The target is a bacterial protein of the carboxymuconolactone decarboxylase family: MPNKRYQQGLETMKQIHGGQAGENLINNLGEICPQITTLIIEWGFGKIMQNKVVDLKTRELAYIASLMTLGNALPQLQAHVEAALRIGATREEVIEIMTQTALCTGFPTAINAFIAVKPLLTKE

The starting design is a 67-residue minibinder: SRRRREAFEFFKRAADHVRAYADAHDPEDPRSDRLLDRNGHLFILLARGTPAALDELIAEGEDILRS

The site is mostly helical. Target I36, L39 and W43 offer nonpolar surface, bordered by C33, Q35, T38, E42 and K47, while N3, K4 and R5 lie near the target's N terminus. The binder meets it with helix 1, a loop and helix 2. All structures here are computed, and every outcome comes from scoring the modelled interface rather than from measurement.

Each variant is made from, and compared with, the best design so far, called the template. Changes always refer to binder residues.

## Variant 1: positions 11 and 19

F11V + R19H, both in helix 1, is predicted to bind more tightly. F11 packed against target I36 and L39, which the smaller valine only grazes. R19 formed a salt bridge with target E42; histidine hydrogen-bonds to it instead and also lies against target Y6 and T38. This broader contact may outweigh the loss at position 11, although neither change is tested alone. The variant becomes the template.

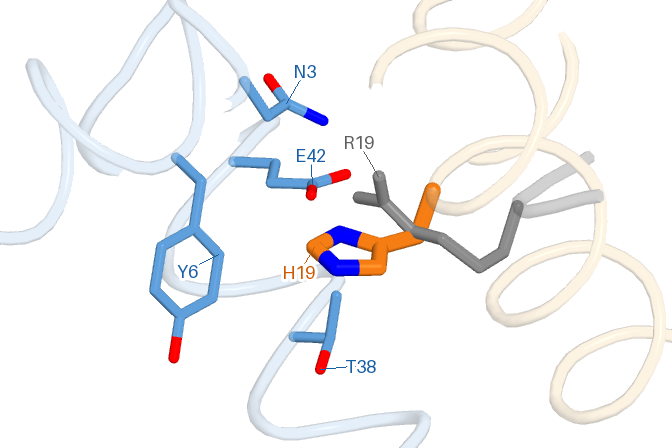
R19H beside target N3, Y6, T38 and E42, with the old side chain in gray, the new one in orange and target residues in blue. Only one of the repeated predictions is pictured each time, with dashes for its possible hydrogen bonds; a bond that most other predictions lack is treated as absent in the text.

## Variant 2: positions 22 and 36

A22D + L36Q is computed to be highly unfavorable. In the template, A22 of helix 1 touches target N3, and L36 of helix 2 rests against target R5, E42 and W43. The variant cannot be placed reliably on the target, so its contacts are unknown. Putting polar groups at these nonpolar positions plausibly disrupts the fit.

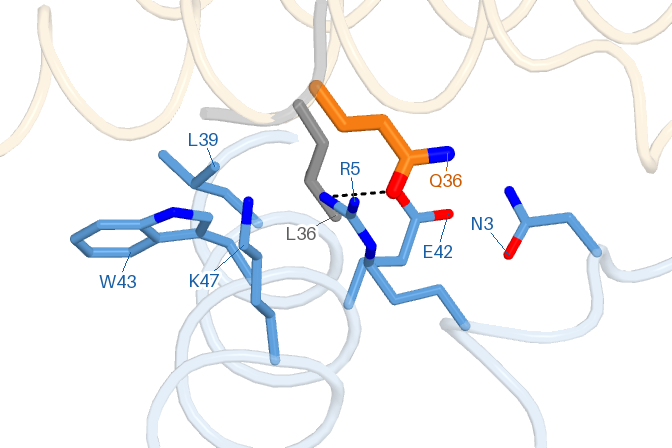
L36Q with target N3, R5, L39, E42, W43 and K47.

## Variant 3: positions 15 and 39

With A15L + N39A, predicted binding is much weaker. A15 in helix 1 sits against target Q35, and N39 in helix 2 against target L39. Leucine may crowd the first contact while alanine shortens the second, but the modelled complex is too uncertain to tell.

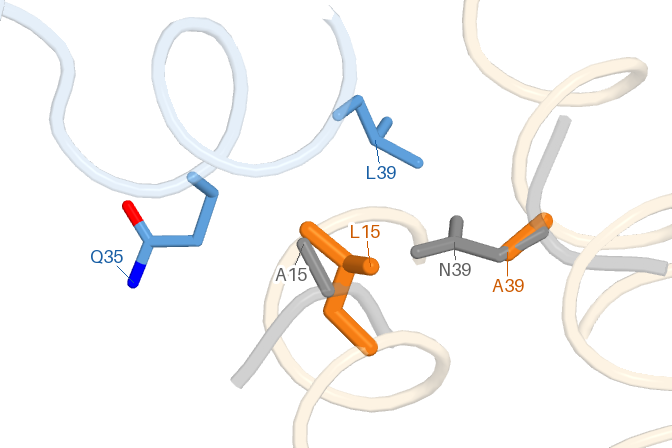
A15L and N39A with target Q35 and L39.

## Variant 4: positions 16 and 33

D16S + D33A is far inferior by the score. D16 in helix 1 hydrogen-bonds to target Q35, while D33 in helix 2 pairs with target R5 and lies against target K47. No dependable binding arrangement emerges. Serine can still hydrogen-bond, whereas alanine cannot complement a positive charge, making D33A the likelier cause.

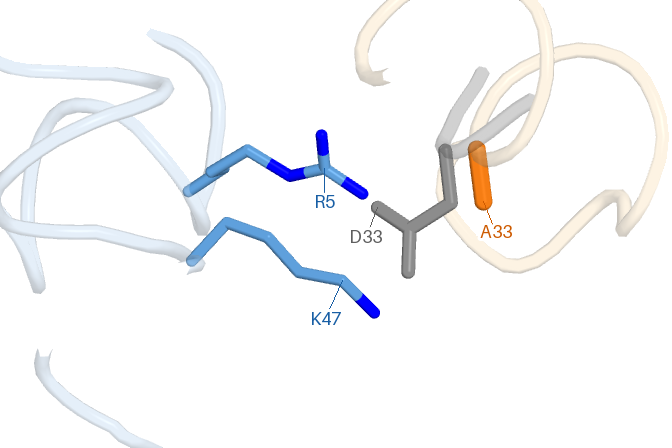
D33A with target R5 and K47.

## Variant 5: positions 11 and 19

V11W + H19F is predicted to bind better. Where valine scarcely reached, tryptophan covers target Q35, I36 and L39. Phenylalanine gives up the histidine's hydrogen bond to target E42 and settles against target Q35, T38 and L39. The large rings probably bury this helical face more fully. Both changes enter the template.

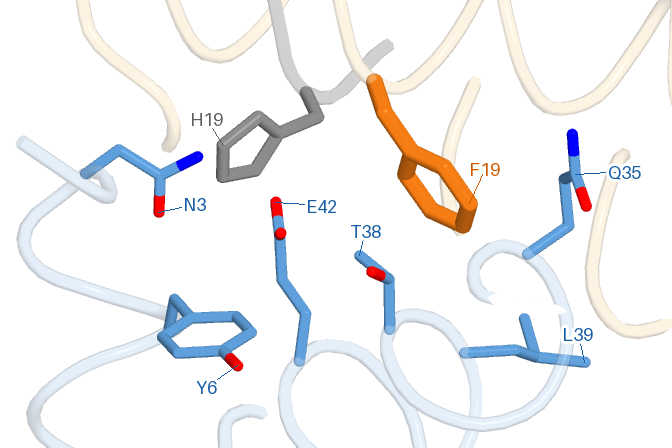
H19F with target N3, Y6, Q35, T38, L39 and E42.

## Variant 6: positions 22 and 43

A22H + F43M is predicted to bind much more weakly. Histidine presses against target E42, which alanine only brushed. In helix 2, methionine keeps the phenylalanine's contacts with target I36 and L39, though a flexible chain may fit them less well than a flat ring. The binder loop also loses packing against target N3 and K4.

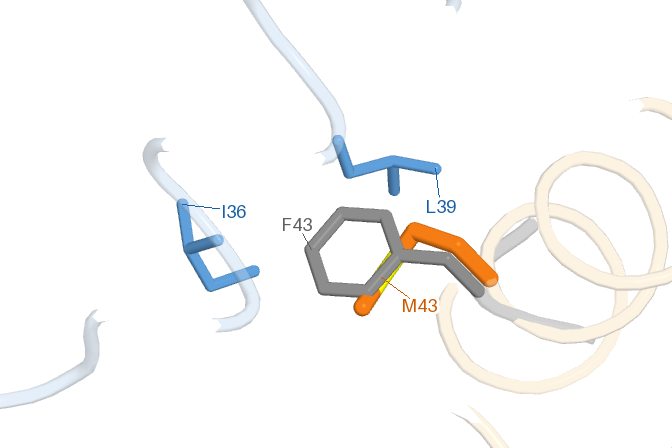
F43M with target I36 and L39.

## Variant 7: positions 26 and 28

The loop variant D26E + E28I is inferior by the score. D26 was marginally in contact with target K4, and E28 both lay against that lysine and formed a salt bridge with it. Neither replacement holds a stable contact. Binder D33 also loses its salt bridge to target K47, suggesting that the disturbance spreads into helix 2.

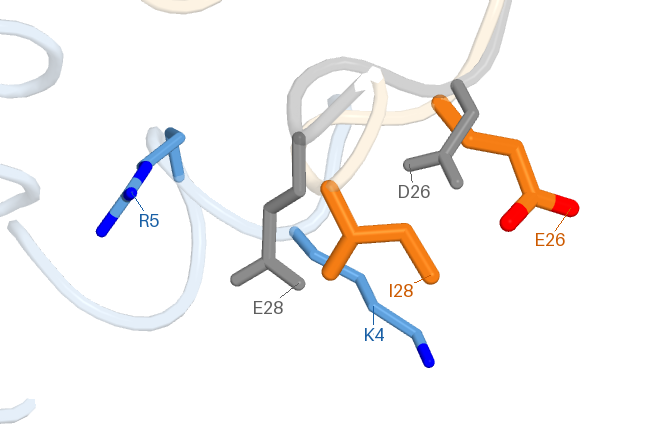
E28I and D26E with target K4 and R5.

## Variant 8: positions 11 and 27

For W11F + P27D, predicted binding is far weaker. Phenylalanine retains target I36 and L39 but loses the tryptophan's reach to Q35. In the loop, P27 lay against target N3, K4 and R5, with a backbone hydrogen bond to R5. Aspartate bonds to the backbone of target K4 but lets go of R5. Reduced coverage and the loss of proline's rigidity may both contribute.

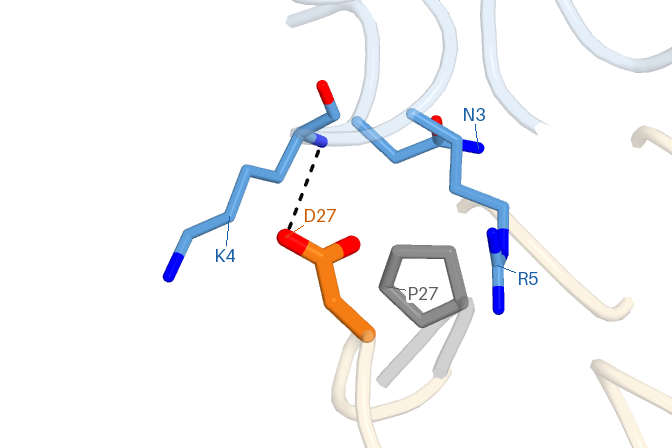
P27D with target N3, K4 and R5.

## Variant 9: positions 28 and 43

E28V + F43L is computed to be strongly unfavorable. Valine abandons the glutamate's interaction with target K4. Leucine still meets target L39 but no longer reaches I36. Both side chains remain shorter than those they replace, which probably leaves gaps in separate parts of the interface.

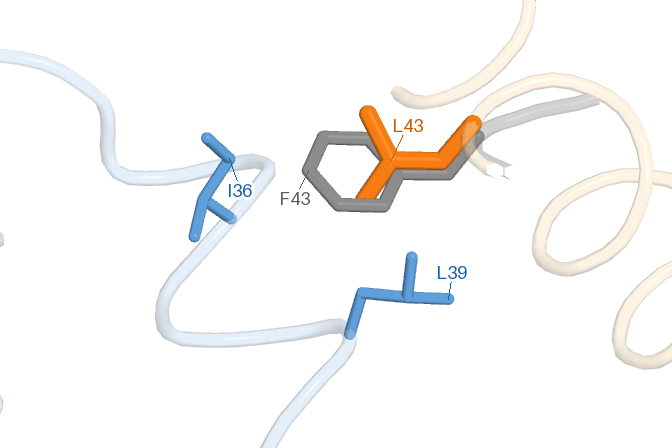
F43L with target I36 and L39.

## Variant 10: positions 33 and 43

D33Y + F43L is predicted to bind far worse. Tyrosine removes the charge that paired with target R5 and K47, and leucine again replaces the ring over target I36 and L39. The position of the binder becomes uncertain, and either change could be responsible.

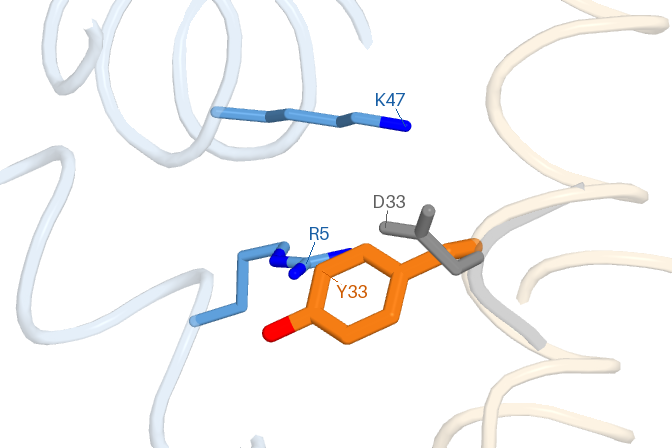
D33Y, laid onto the template's pose, with target R5 and K47.

## Variant 11: positions 19 and 26

F19H + D26Q leaves predicted binding essentially unchanged. Histidine keeps target T38 and trades packing on Q35 and L39 for a hydrogen bond to E42. Glutamine, like the aspartate before it, hardly touches target K4. Either ring therefore seems acceptable at position 19, which hints that V11W drove the gain in variant 5. The template is retained.

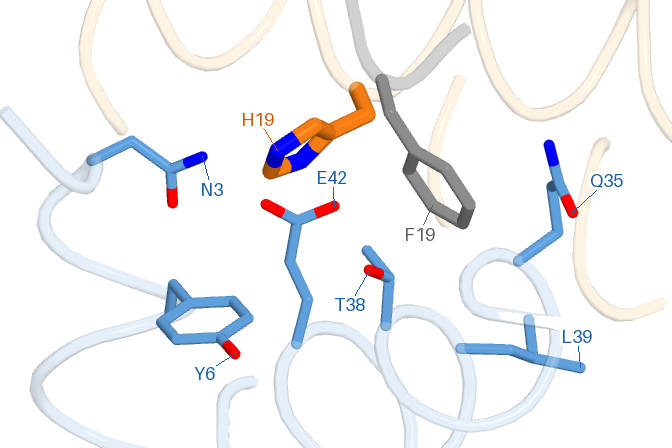
F19H with target N3, Y6, Q35, T38, L39 and E42.

## Variant 12: positions 22 and 28

A22I + E28F is superior by the score. Isoleucine, like alanine, only skims target N3 and E42. Phenylalanine sacrifices the salt bridge to target K4 but lies against both K4 and R5. Lysine and arginine have long hydrocarbon stems and positive ends, both compatible with an aromatic face. The contacts thus point to E28F, although its effect is not isolated. Both changes are carried forward.

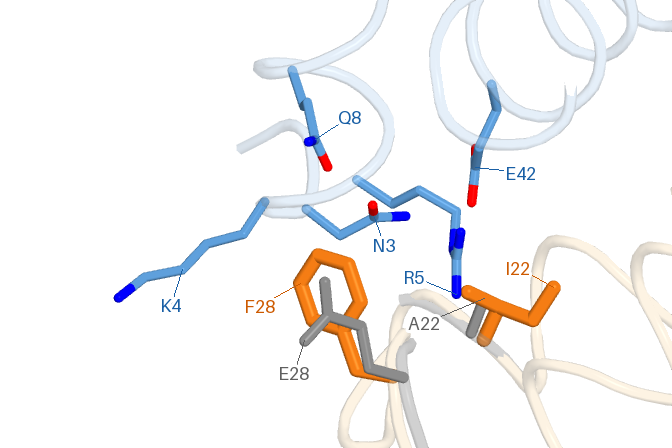
E28F and A22I with target N3, K4, R5, Q8 and E42.

## Variant 13: positions 28 and 39

With F28Y + N39R, predicted binding is very much weaker. F28 covered target K4 and R5, and N39 touched target L39; the variant has no trustworthy placement. Tyrosine adds only a hydroxyl, so the long, charged arginine beside a target leucine is the more suspect change. An effect of the hydroxyl cannot be excluded.

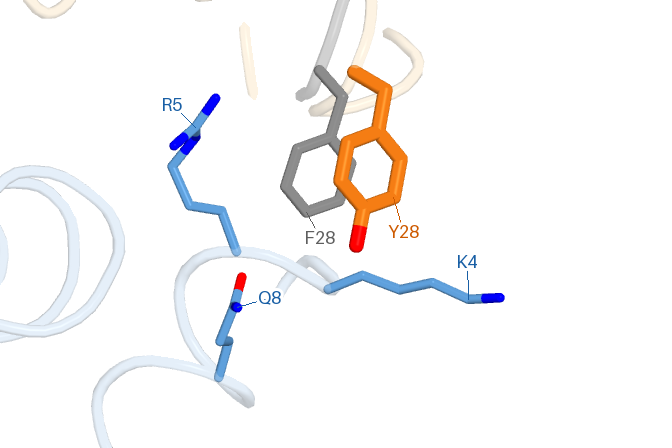
F28Y, laid onto the template's pose, with target K4, R5 and Q8.

## Variant 14: positions 19 and 28

F19M + F28D is predicted to bind more weakly. Methionine touches target Q35 and T38 but loses the ring's contacts with L39 and E42. Aspartate restores a salt bridge to target K4 while giving up the packing on K4 and R5. The charge pair apparently does not repay the loss of both rings.

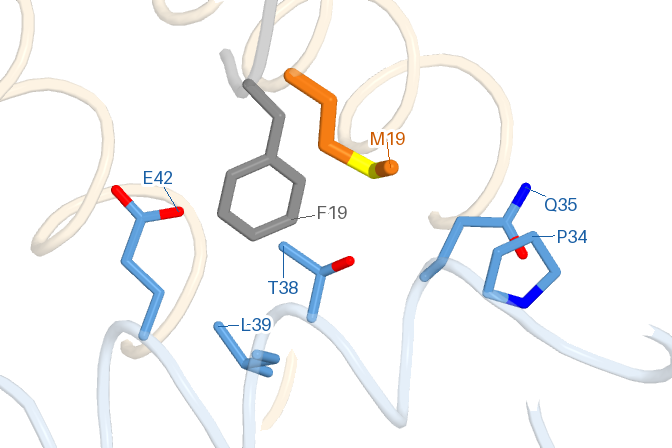
F19M with target P34, Q35, T38, L39 and E42.

## Variant 15: positions 12 and 22

K12E + I22M is computed to be unfavorable. Glutamate in helix 1 rests against target Q35, as lysine did, and methionine reaches target R5, which isoleucine did not. Binder F19 shifts from target E42 toward Q35. These contacts offer no clear reason for the decline.

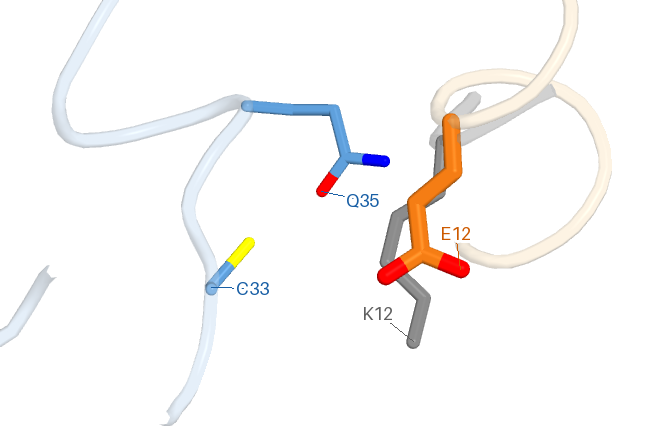
K12E with target C33 and Q35.

## Variant 16: positions 16 and 43

D16S + F43Y is about level with the template by the score. Serine preserves the hydrogen bond to target Q35, and tyrosine preserves the packing on target I36 and L39. This supports a preference for a ring at position 43, and further implicates D33A in variant 4. Neither change is adopted.

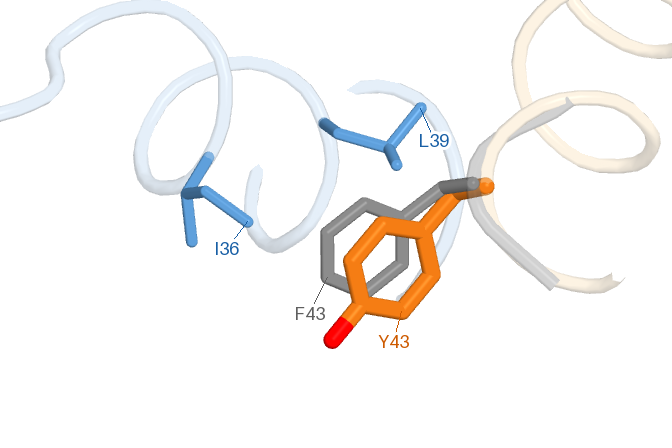
F43Y with target I36 and L39.

## Variant 17: positions 36 and 39

L36Y + N39F is predicted to bind much worse. Tyrosine keeps the leucine's contacts with target R5, E42, W43 and K47, and adds hydrogen bonding to E42 and W43. Phenylalanine makes less contact with target L39 than asparagine did, and binder F19 loses target E42. Crowding is possible, but the contacts do not account for so large a loss.

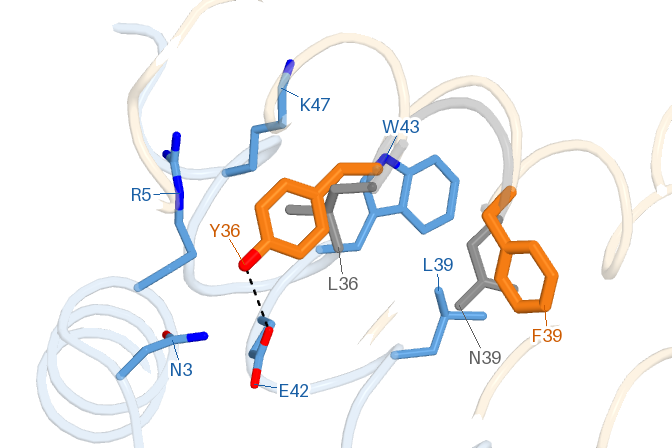
L36Y and N39F with target N3, R5, L39, E42, W43 and K47.

## The final design and the target's preferences

Variant 12 is the best design, differing from the start by F11W + R19F + A22I + E28F. Its predicted binding is much stronger, and its interface is modelled with confidence.

Final sequence: SRRRREAFEFWKRAADHVFAYIDAHDPFDPRSDRLLDRNGHLFILLARGTPAALDELIAEGEDILRS

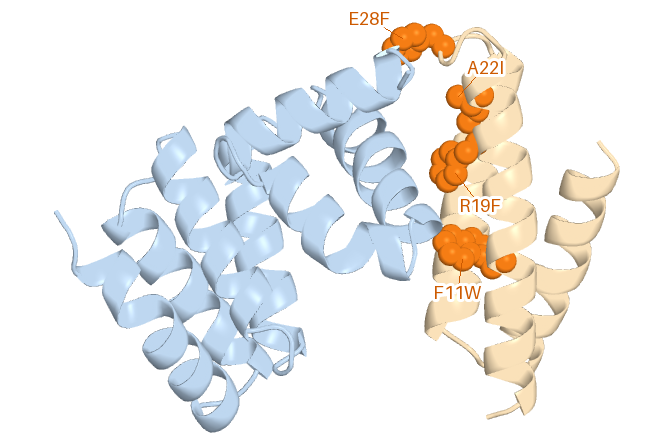
The final complex, with the target in pale blue, the binder in pale orange and the side chains that differ from the start as orange spheres.

The predictions favor rings along the target's helical face: tryptophan at binder position 11 over target Q35 and I36, phenylalanine or histidine at 19 near target T38 and E42, and phenylalanine or tyrosine at 43 over target I36 and L39. In the loop, they favor P27 and F28 against the target's N3, K4 and R5.

Polar contacts complete the modelled interface. Binder D33 pairs with target R5 and K47, and position 16 hydrogen-bonds to target Q35 as either aspartate or serine. Binder D37, never varied, engages target W43 and K47.

Because changes came in pairs, the cautions are inferences. The predictions favor keeping binder A15, L36 and N39, and they disfavor removing the charge at 33, placing a branched aliphatic residue at 28, or exchanging the ring at 43 for leucine or methionine.